Interviewer: The target is a sulfurtransferase from Flavobacteriales: MGLLEFIFGVKKRQVERYLKNGAIVLDVRTQRERDNGHIENSIHIPLDVLIHHVDDIKKLKKPIIVCCKSGVRSAKAAKFLVLNNIDAINGGGWITVKNKL

The starting binder is this nanobody: EVQLVESGGGLVQPGGSLRLSCAASGFTFDINLIIGWVRRAPGKGEELVARLEVAFGSTYYADSVKGRFTISADISKNTAYLQMNSLRVEDTAVYYCARLRPIPGDSYIPDIWGQGTLVTVSS

Co-folded model of the target and the binder:
């Protein structure tokens, strides 16, 4: 087992643990991207307006798995949410997260 | 063809009530719905009177209608509503429902408009 496979294994378990604990999937892609395919029952807040929804997300009182196209935007979003005391992780690409559901 | 179709307008005396409906066709409402009611009075510009963001239960009301109007949605019926109570002559307008999208700056833009329903408040 290589280092990359170990690192990917840790991330996979984290997402699966969050899903088991009732996490909400948050899609931070643009509206156009979502219109072309998305996870059913995910909440959609494009990254550029996420700052205006922090209090709304806090009121959900649930763990958050953030997804985007490739993981870059969702990494930024997850860090921002954690800095605002929301239990959030970067789930990476939305297709990868969809496949774990 | 995606559409929003308003209904429930009409003539009502001051102090009366009306309930406007806004039914979606060609798409379905879900938890990510943001829906608003915009009115245009004769000789005046557009005014956003109410907005509902379903995922969070968040509402906005213009000061001119606070306490008198209530926005709601029934996702299972693909329909949104505006309950208008204690109507005044100055509430006379064409009322449009619109699906909204958030934009930076804590603001919203419509991406689907209804064709409007006329509300006339007169003695």
């Amino acid at each position: 087992m290589g280092l990359l496979e170990f690192i990917f294994g840790v991330k996979k378990r984290q997402v699966e643990r969050y899903l088991k604990n009732g996490a909400i999937v948050l899609d931070v892609r643009t509206q156009r991207e979502r219109d072309n395919g998305h996870i059913e029952n995910s909440i959609h807040i494009p990254l550029d307006v996420l700052i205006h929804h922090v209090d709304d997300i806090k009121k959900l009182k649930k763990p958050i798995i953030v997804c985007c196209k490739s993981g870059v935007r969702s990494a930024k979003a997850a860090k921002f949410l954690v800095l605002n005391n929301i239990d959030a992780i970067n789930g990476g690409g939305w297709i990868t997260v969809k496949n774990k559901l | 063809e995606v559409q929003l179709v308003e209904s429930g307008g009409g003539l009502v005396q001051p102090g009366g009530s009306l309930r406007l409906s806004c039914a979606a066709s060609g798409f379905t409402f879900d938890i990510n719905l943001i829906i608003g009611w915009v009115r245009r009075a004769p000789g005046k510009g557009e005014e956003l009177v109410a907005r509902l963001e379903v995922a969070f239960g968040s509402t906005y009301y213009a000061d001119s209608v606070k306490g008198r109007f209530t926005i709601s949605a029934d996702i299972s019926k693909n329909t949104a509503y505006l309950q208008m109570n204690s109507l005044r002559v100055e509430d006379t307008a064409v009322y449009y429902c619109a699906r909204l999208r958030p934009i930076p700056g804590d603001s919203y833009i419509p991406d689907i408009w209804g064709q409007g329903t006329l509300v006339t408040v007169s003695s």

Designer: Every structure and binding effect we discuss is a computational prediction, not a measurement.

Interviewer: Should the binder mutation R101→I be avoided?

Designer: Yes, predicted binding drops. R101, in CDR3, lies against the target's Q31 and hydrogen-bonds to it. Isoleucine's side chain cannot make that bond, which may be why the variant has no reliable pose.

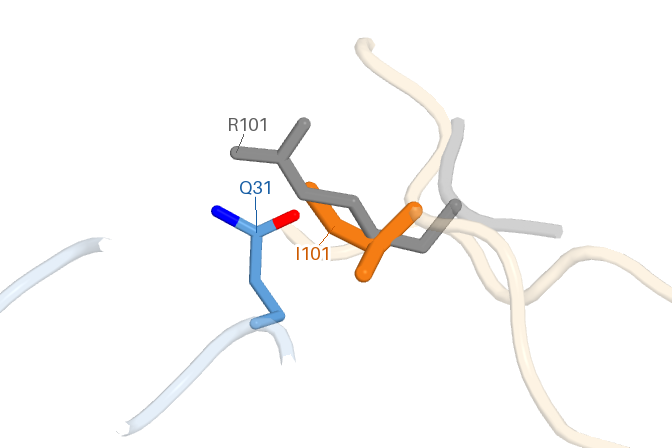
R101→I on the parent pose near target Q31, with the old side chain gray, the new one orange and target residues blue. In every panel, a dashed line is a polar contact in that particular model; the discussion ignores those that don't recur across predictions.

Interviewer: How does predicted affinity change with N32→T, in CDR1?

Designer: It falls. N32 hydrogen-bonds to the target's backbone at S42 and H44 and rests against I43 and H44. Threonine is polar too, but perhaps too short to reach, and the binder's placement becomes uncertain.

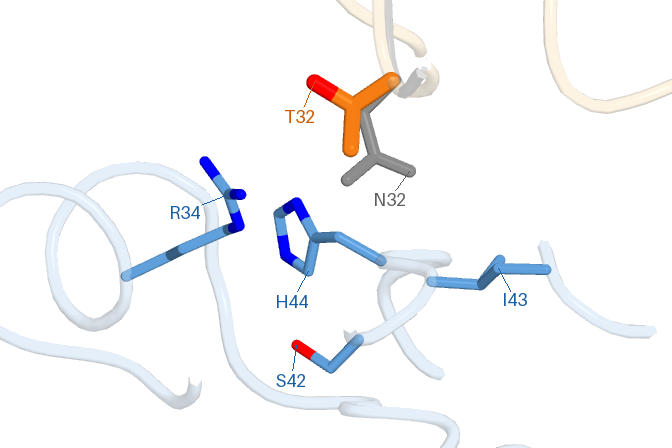
N32→T on the parent pose, with target R34, S42, I43 and H44.

Interviewer: Is R101→Q worth pursuing?

Designer: No, it is predicted to bind worse, with no dependable pose. Glutamine could in principle hydrogen-bond to target Q31, so arginine's reach or charge may matter too.

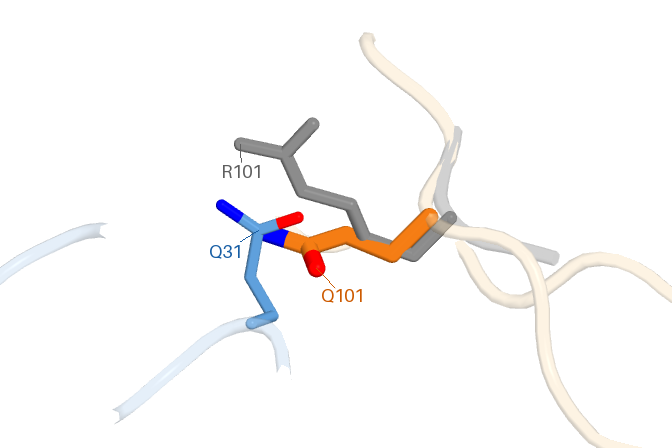
R101→Q on the parent pose, beside target Q31.

Interviewer: Should we avoid D30→E, in CDR1?

Designer: Yes, modelled binding weakens. D30 forms a salt bridge with the target's R34. Glutamate keeps the charge but adds a carbon, and no clear pose emerges, suggesting that spacing matters.

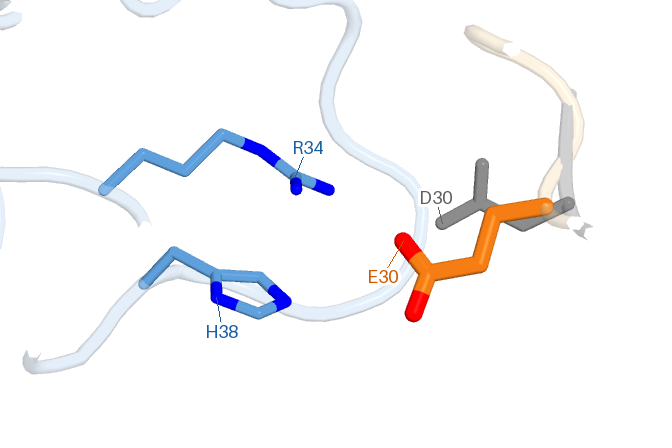
D30→E on the parent pose, with target R34 and H38.

Interviewer: Describe the effect of F56→I, in CDR2.

Designer: Predicted affinity falls. F56 sits against the target's I45, H53, D56 and L60. The variant cannot be placed reliably; isoleucine is hydrophobic, but probably covers this patch less well than a flat ring.

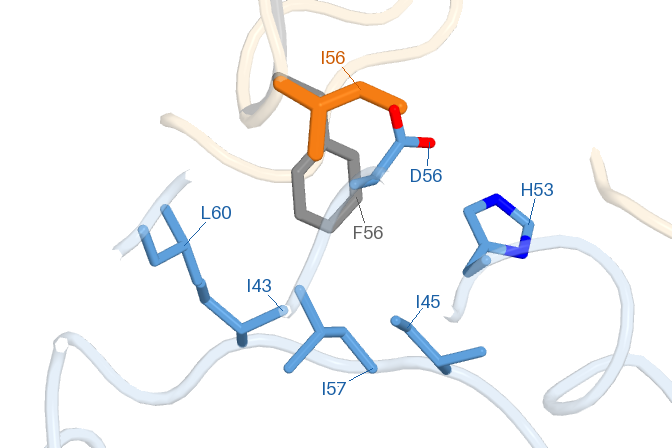
F56→I on the parent pose, among target I43, I45, H53, D56, I57 and L60.

Interviewer: Is N32→D worth taking further?

Designer: No, computed binding is worse and the pose is uncertain. Aspartate has nearly asparagine's shape, but adds charge and lacks the amide donor, which the target's backbone at S42 and H44 may need.

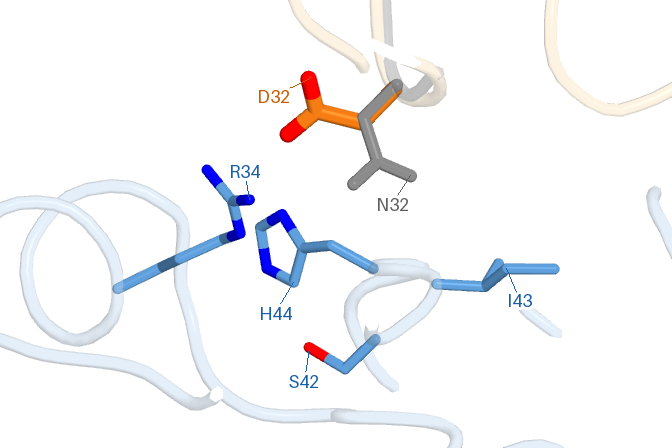
N32→D on the parent pose, with target R34, S42, I43 and H44.

Interviewer: Should P104→A, in CDR3, be avoided?

Designer: Yes, expected binding drops. Proline rests on the target's D48 and V49, whereas alanine gives no trustworthy pose. The ring plausibly supplies both contact surface and loop stiffness.

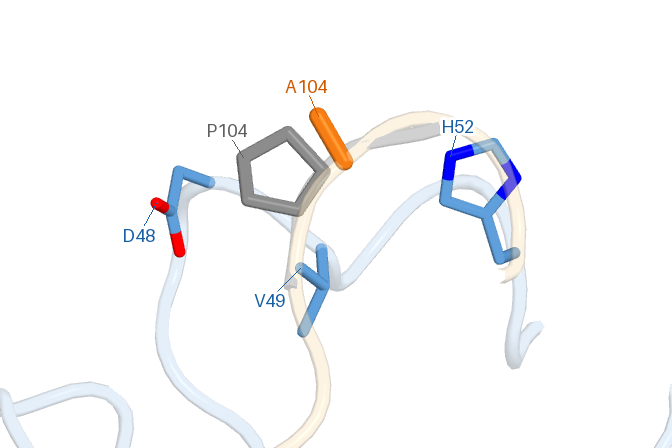
P104→A near target D48, V49 and H52.

Interviewer: What does S58→D, in CDR2, do to predicted affinity?

Designer: It lowers it. Serine hydrogen-bonds to the target's D56. Aspartate would set one negative charge beside another, a likely reason the variant lacks a clear pose.

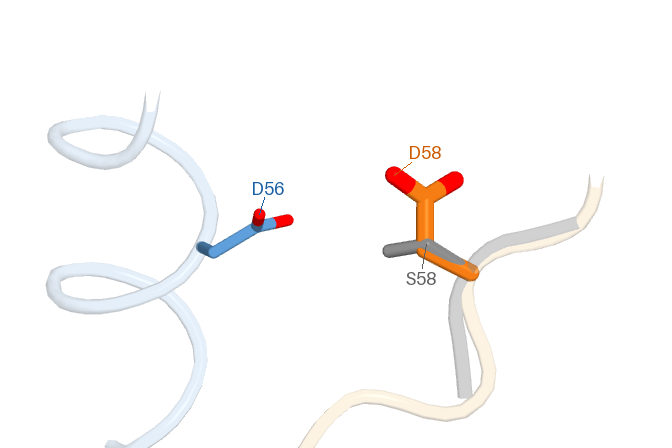
S58→D on the parent pose, beside target D56.

Interviewer: Is D106→G, in CDR3, worth pursuing?

Designer: Yes, it is predicted to bind far better and replaces the starting design as the parent sequence. D106 leans on target H52 and hydrogen-bonds to it through the binder's backbone. Glycine keeps only the bond. The contacts alone don't explain the gain; shedding charge or freeing the loop may help.

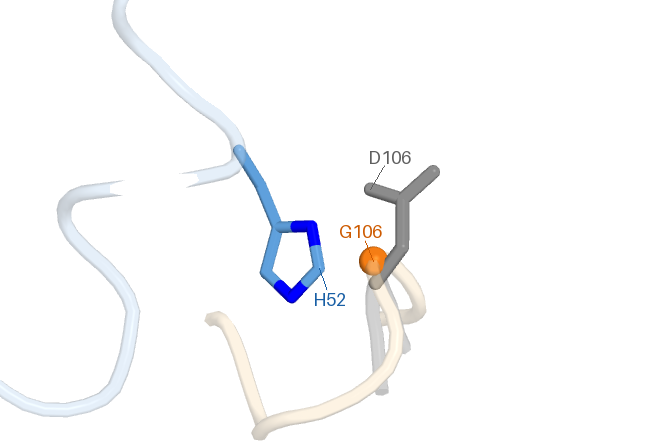
D106→G beside target H52.

Interviewer: Should I103→A, in the same loop, be avoided?

Designer: Not necessarily; it is about neutral in the prediction, so the parent sequence stays. Either residue only grazes target V49 and H52, suggesting this side chain contributes little. A backbone hydrogen bond to H52 shifts from binder G105 to P104.

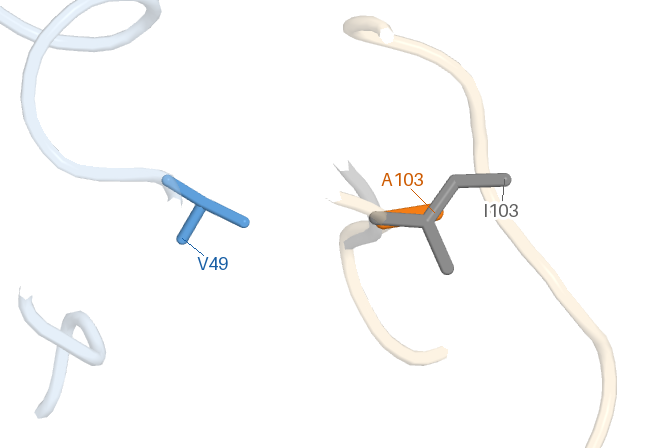
I103→A beside target V49.

Interviewer: Describe the change with F56→Y.

Designer: Predicted affinity falls sharply. In this parent sequence, F56 contacts target I43, I45, H53, D56, I57 and L60. Tyrosine gives no reliable pose, perhaps because its hydroxyl is crowded or poorly satisfied in that largely hydrophobic patch.

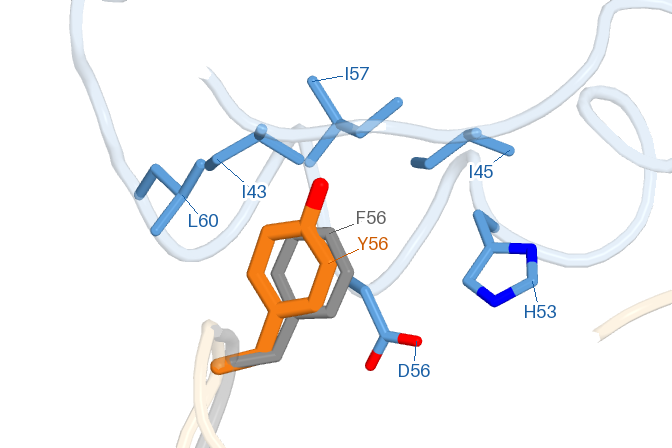
F56→Y on the parent pose, among target I43, I45, H53, D56, I57 and L60.

Interviewer: With G106 in the binder, is P104→A worth pursuing?

Designer: No, it is again predicted to bind worse. In this trial alanine merely brushes target D48, V49 and H52, which supports the idea that proline's close fit against D48 and V49 matters.

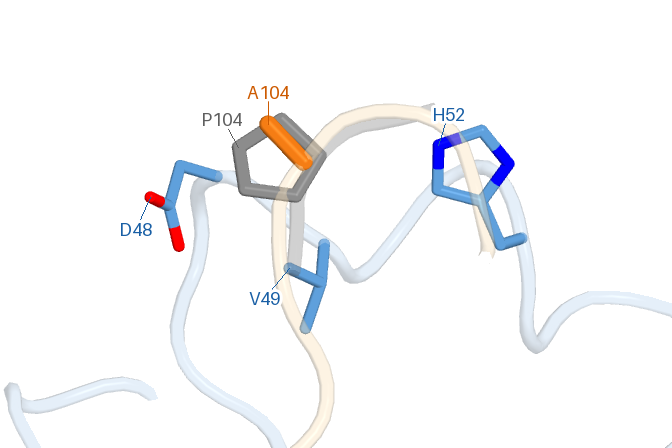
P104→A with target D48, V49 and H52.

Interviewer: Should we avoid G105→T, in CDR3?

Designer: No, it boosts predicted binding and joins the parent sequence. Glycine's backbone hydrogen bond to target H52 is lost, but binder P104 gains one. Threonine itself hardly meets H52, so the benefit may come from loop shape.

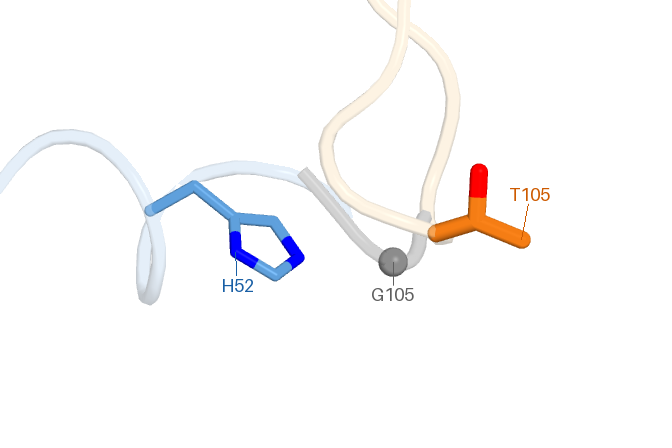
G105→T beside target H52.

Interviewer: How does predicted affinity respond to G106→E?

Designer: It falls steeply. In place of glycine's backbone bond, glutamate hydrogen-bonds to target H52 and lies against it, while binder F56 loses contact with target I57. Both acidic residues fare far worse than glycine here, so charge or bulk may disturb the wider fit.

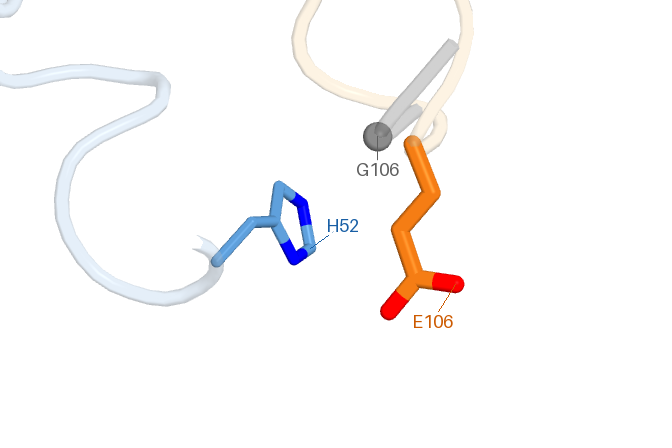
G106→E beside target H52.

Interviewer: Is N32→Y worth taking further?

Designer: No, modelled binding is far worse, with no dependable pose. A bulky ring probably cannot reproduce asparagine's bonds to the target backbone at S42 and H44.

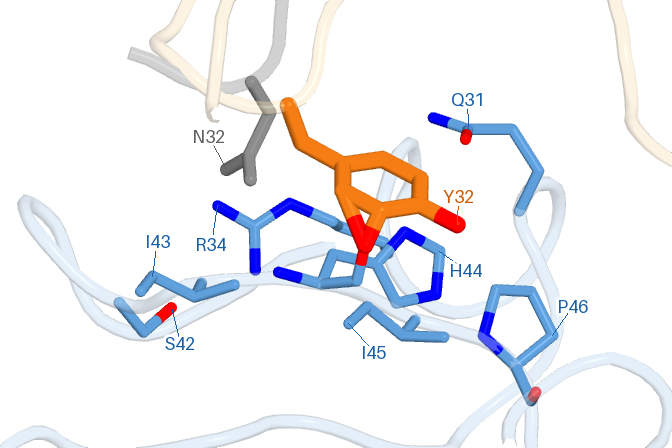
N32→Y with nearby target residues, including S42, I43 and H44.

Interviewer: Should R101→G be avoided?

Designer: Yes, predicted binding drops a long way. Arginine's hydrogen bond and packing with target Q31 disappear, and glycine makes no consistent contact. Extra loop flexibility may add to the cost.

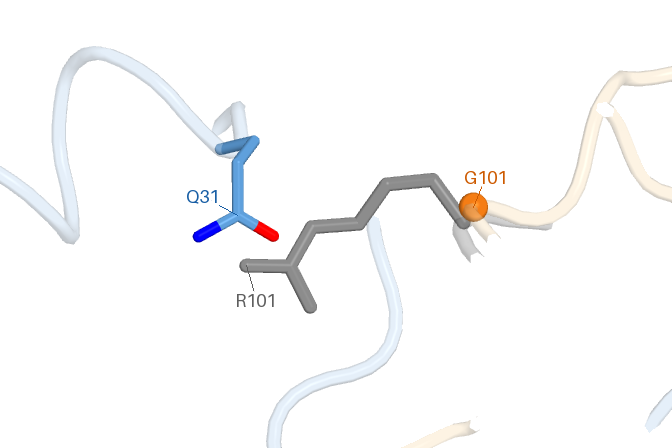
R101→G near target Q31.

Interviewer: Describe the effect of P104→G.

Designer: Computed affinity falls heavily, and the pose is uncertain. Proline now both rests on target D48 and V49 and bonds to H52 through its own backbone. Glycine removes the ring and probably loosens that backbone.

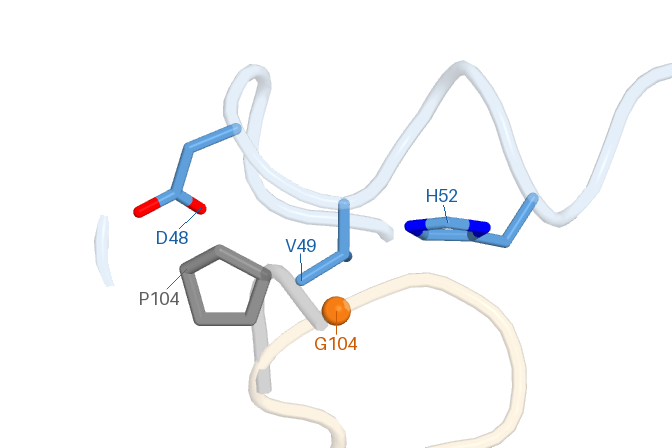
P104→G on the parent pose, with target D48, V49 and H52.

Interviewer: Is E53→Y, in CDR2, worth pursuing?

Designer: Yes, it is predicted to bind better and is carried forward. Glutamate hydrogen-bonds to target H53 but sits near the target's negatively charged D56. Tyrosine packs against H53 instead, and binder Y108 joins it. Binder F56 loses its H53 contact, and R101 its hydrogen bond to target Q31. Reduced repulsion and new aromatic packing plausibly outweigh those losses.

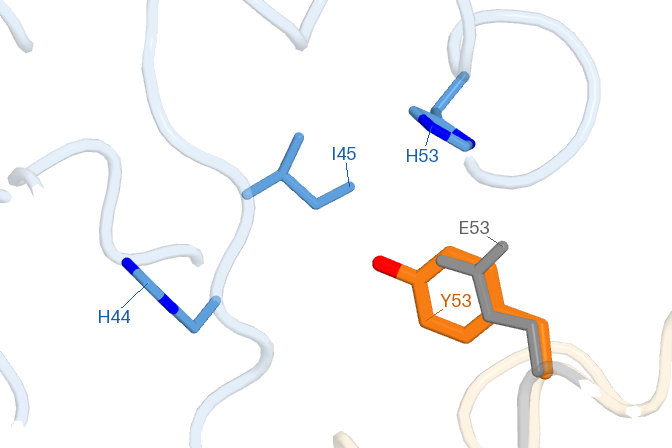
E53→Y with target H44, I45 and H53.

Interviewer: Which design ranks highest overall?

Designer: The one carrying E53→Y, G105→T and D106→G. It has a confidently modelled interface and is predicted to bind far better than the start: EVQLVESGGGLVQPGGSLRLSCAASGFTFDINLIIGWVRRAPGKGEELVARLYVAFGSTYYADSVKGRFTISADISKNTAYLQMNSLRVEDTAVYYCARLRPIPTGSYIPDIWGQGTLVTVSS

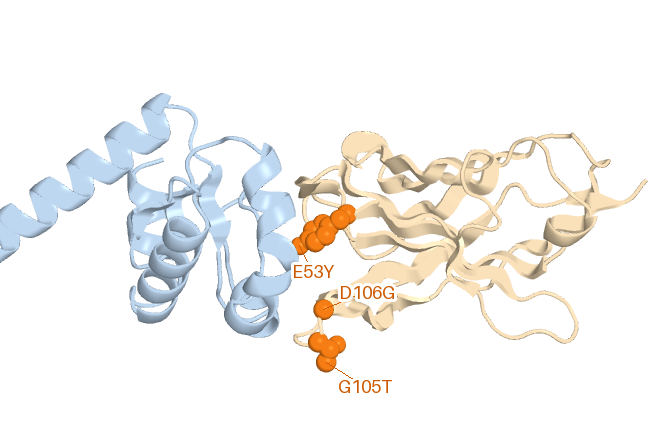
The final complex, with the target pale blue, the binder pale orange and side chains that differ from the start as orange spheres.

Interviewer: What does this target want from a binder?

Designer: In CDR1, the predictions favor a short acid, D30, for target R34, and a neutral amide, N32, for the target backbone at S42 and H44. In CDR2, they favor phenylalanine at 56 on the hydrophobic patch of target I43, I45, I57 and L60, and tyrosine at 53 against target H53, alongside CDR3's Y108.

In CDR3, they favor proline at 104 against target D48 and V49, threonine at 105 and glycine at 106, with the loop's backbone bonding to target H52. Arginine at 101 beats every replacement tried, although its bond to Q31 is absent from the final model.

They argue against acidic side chains at binder positions 53 and 58, near target D56, and at 106, near H52. They also disfavor even close chemical substitutes for the binder's D30, N32 and F56, and any loss of the ring at P104.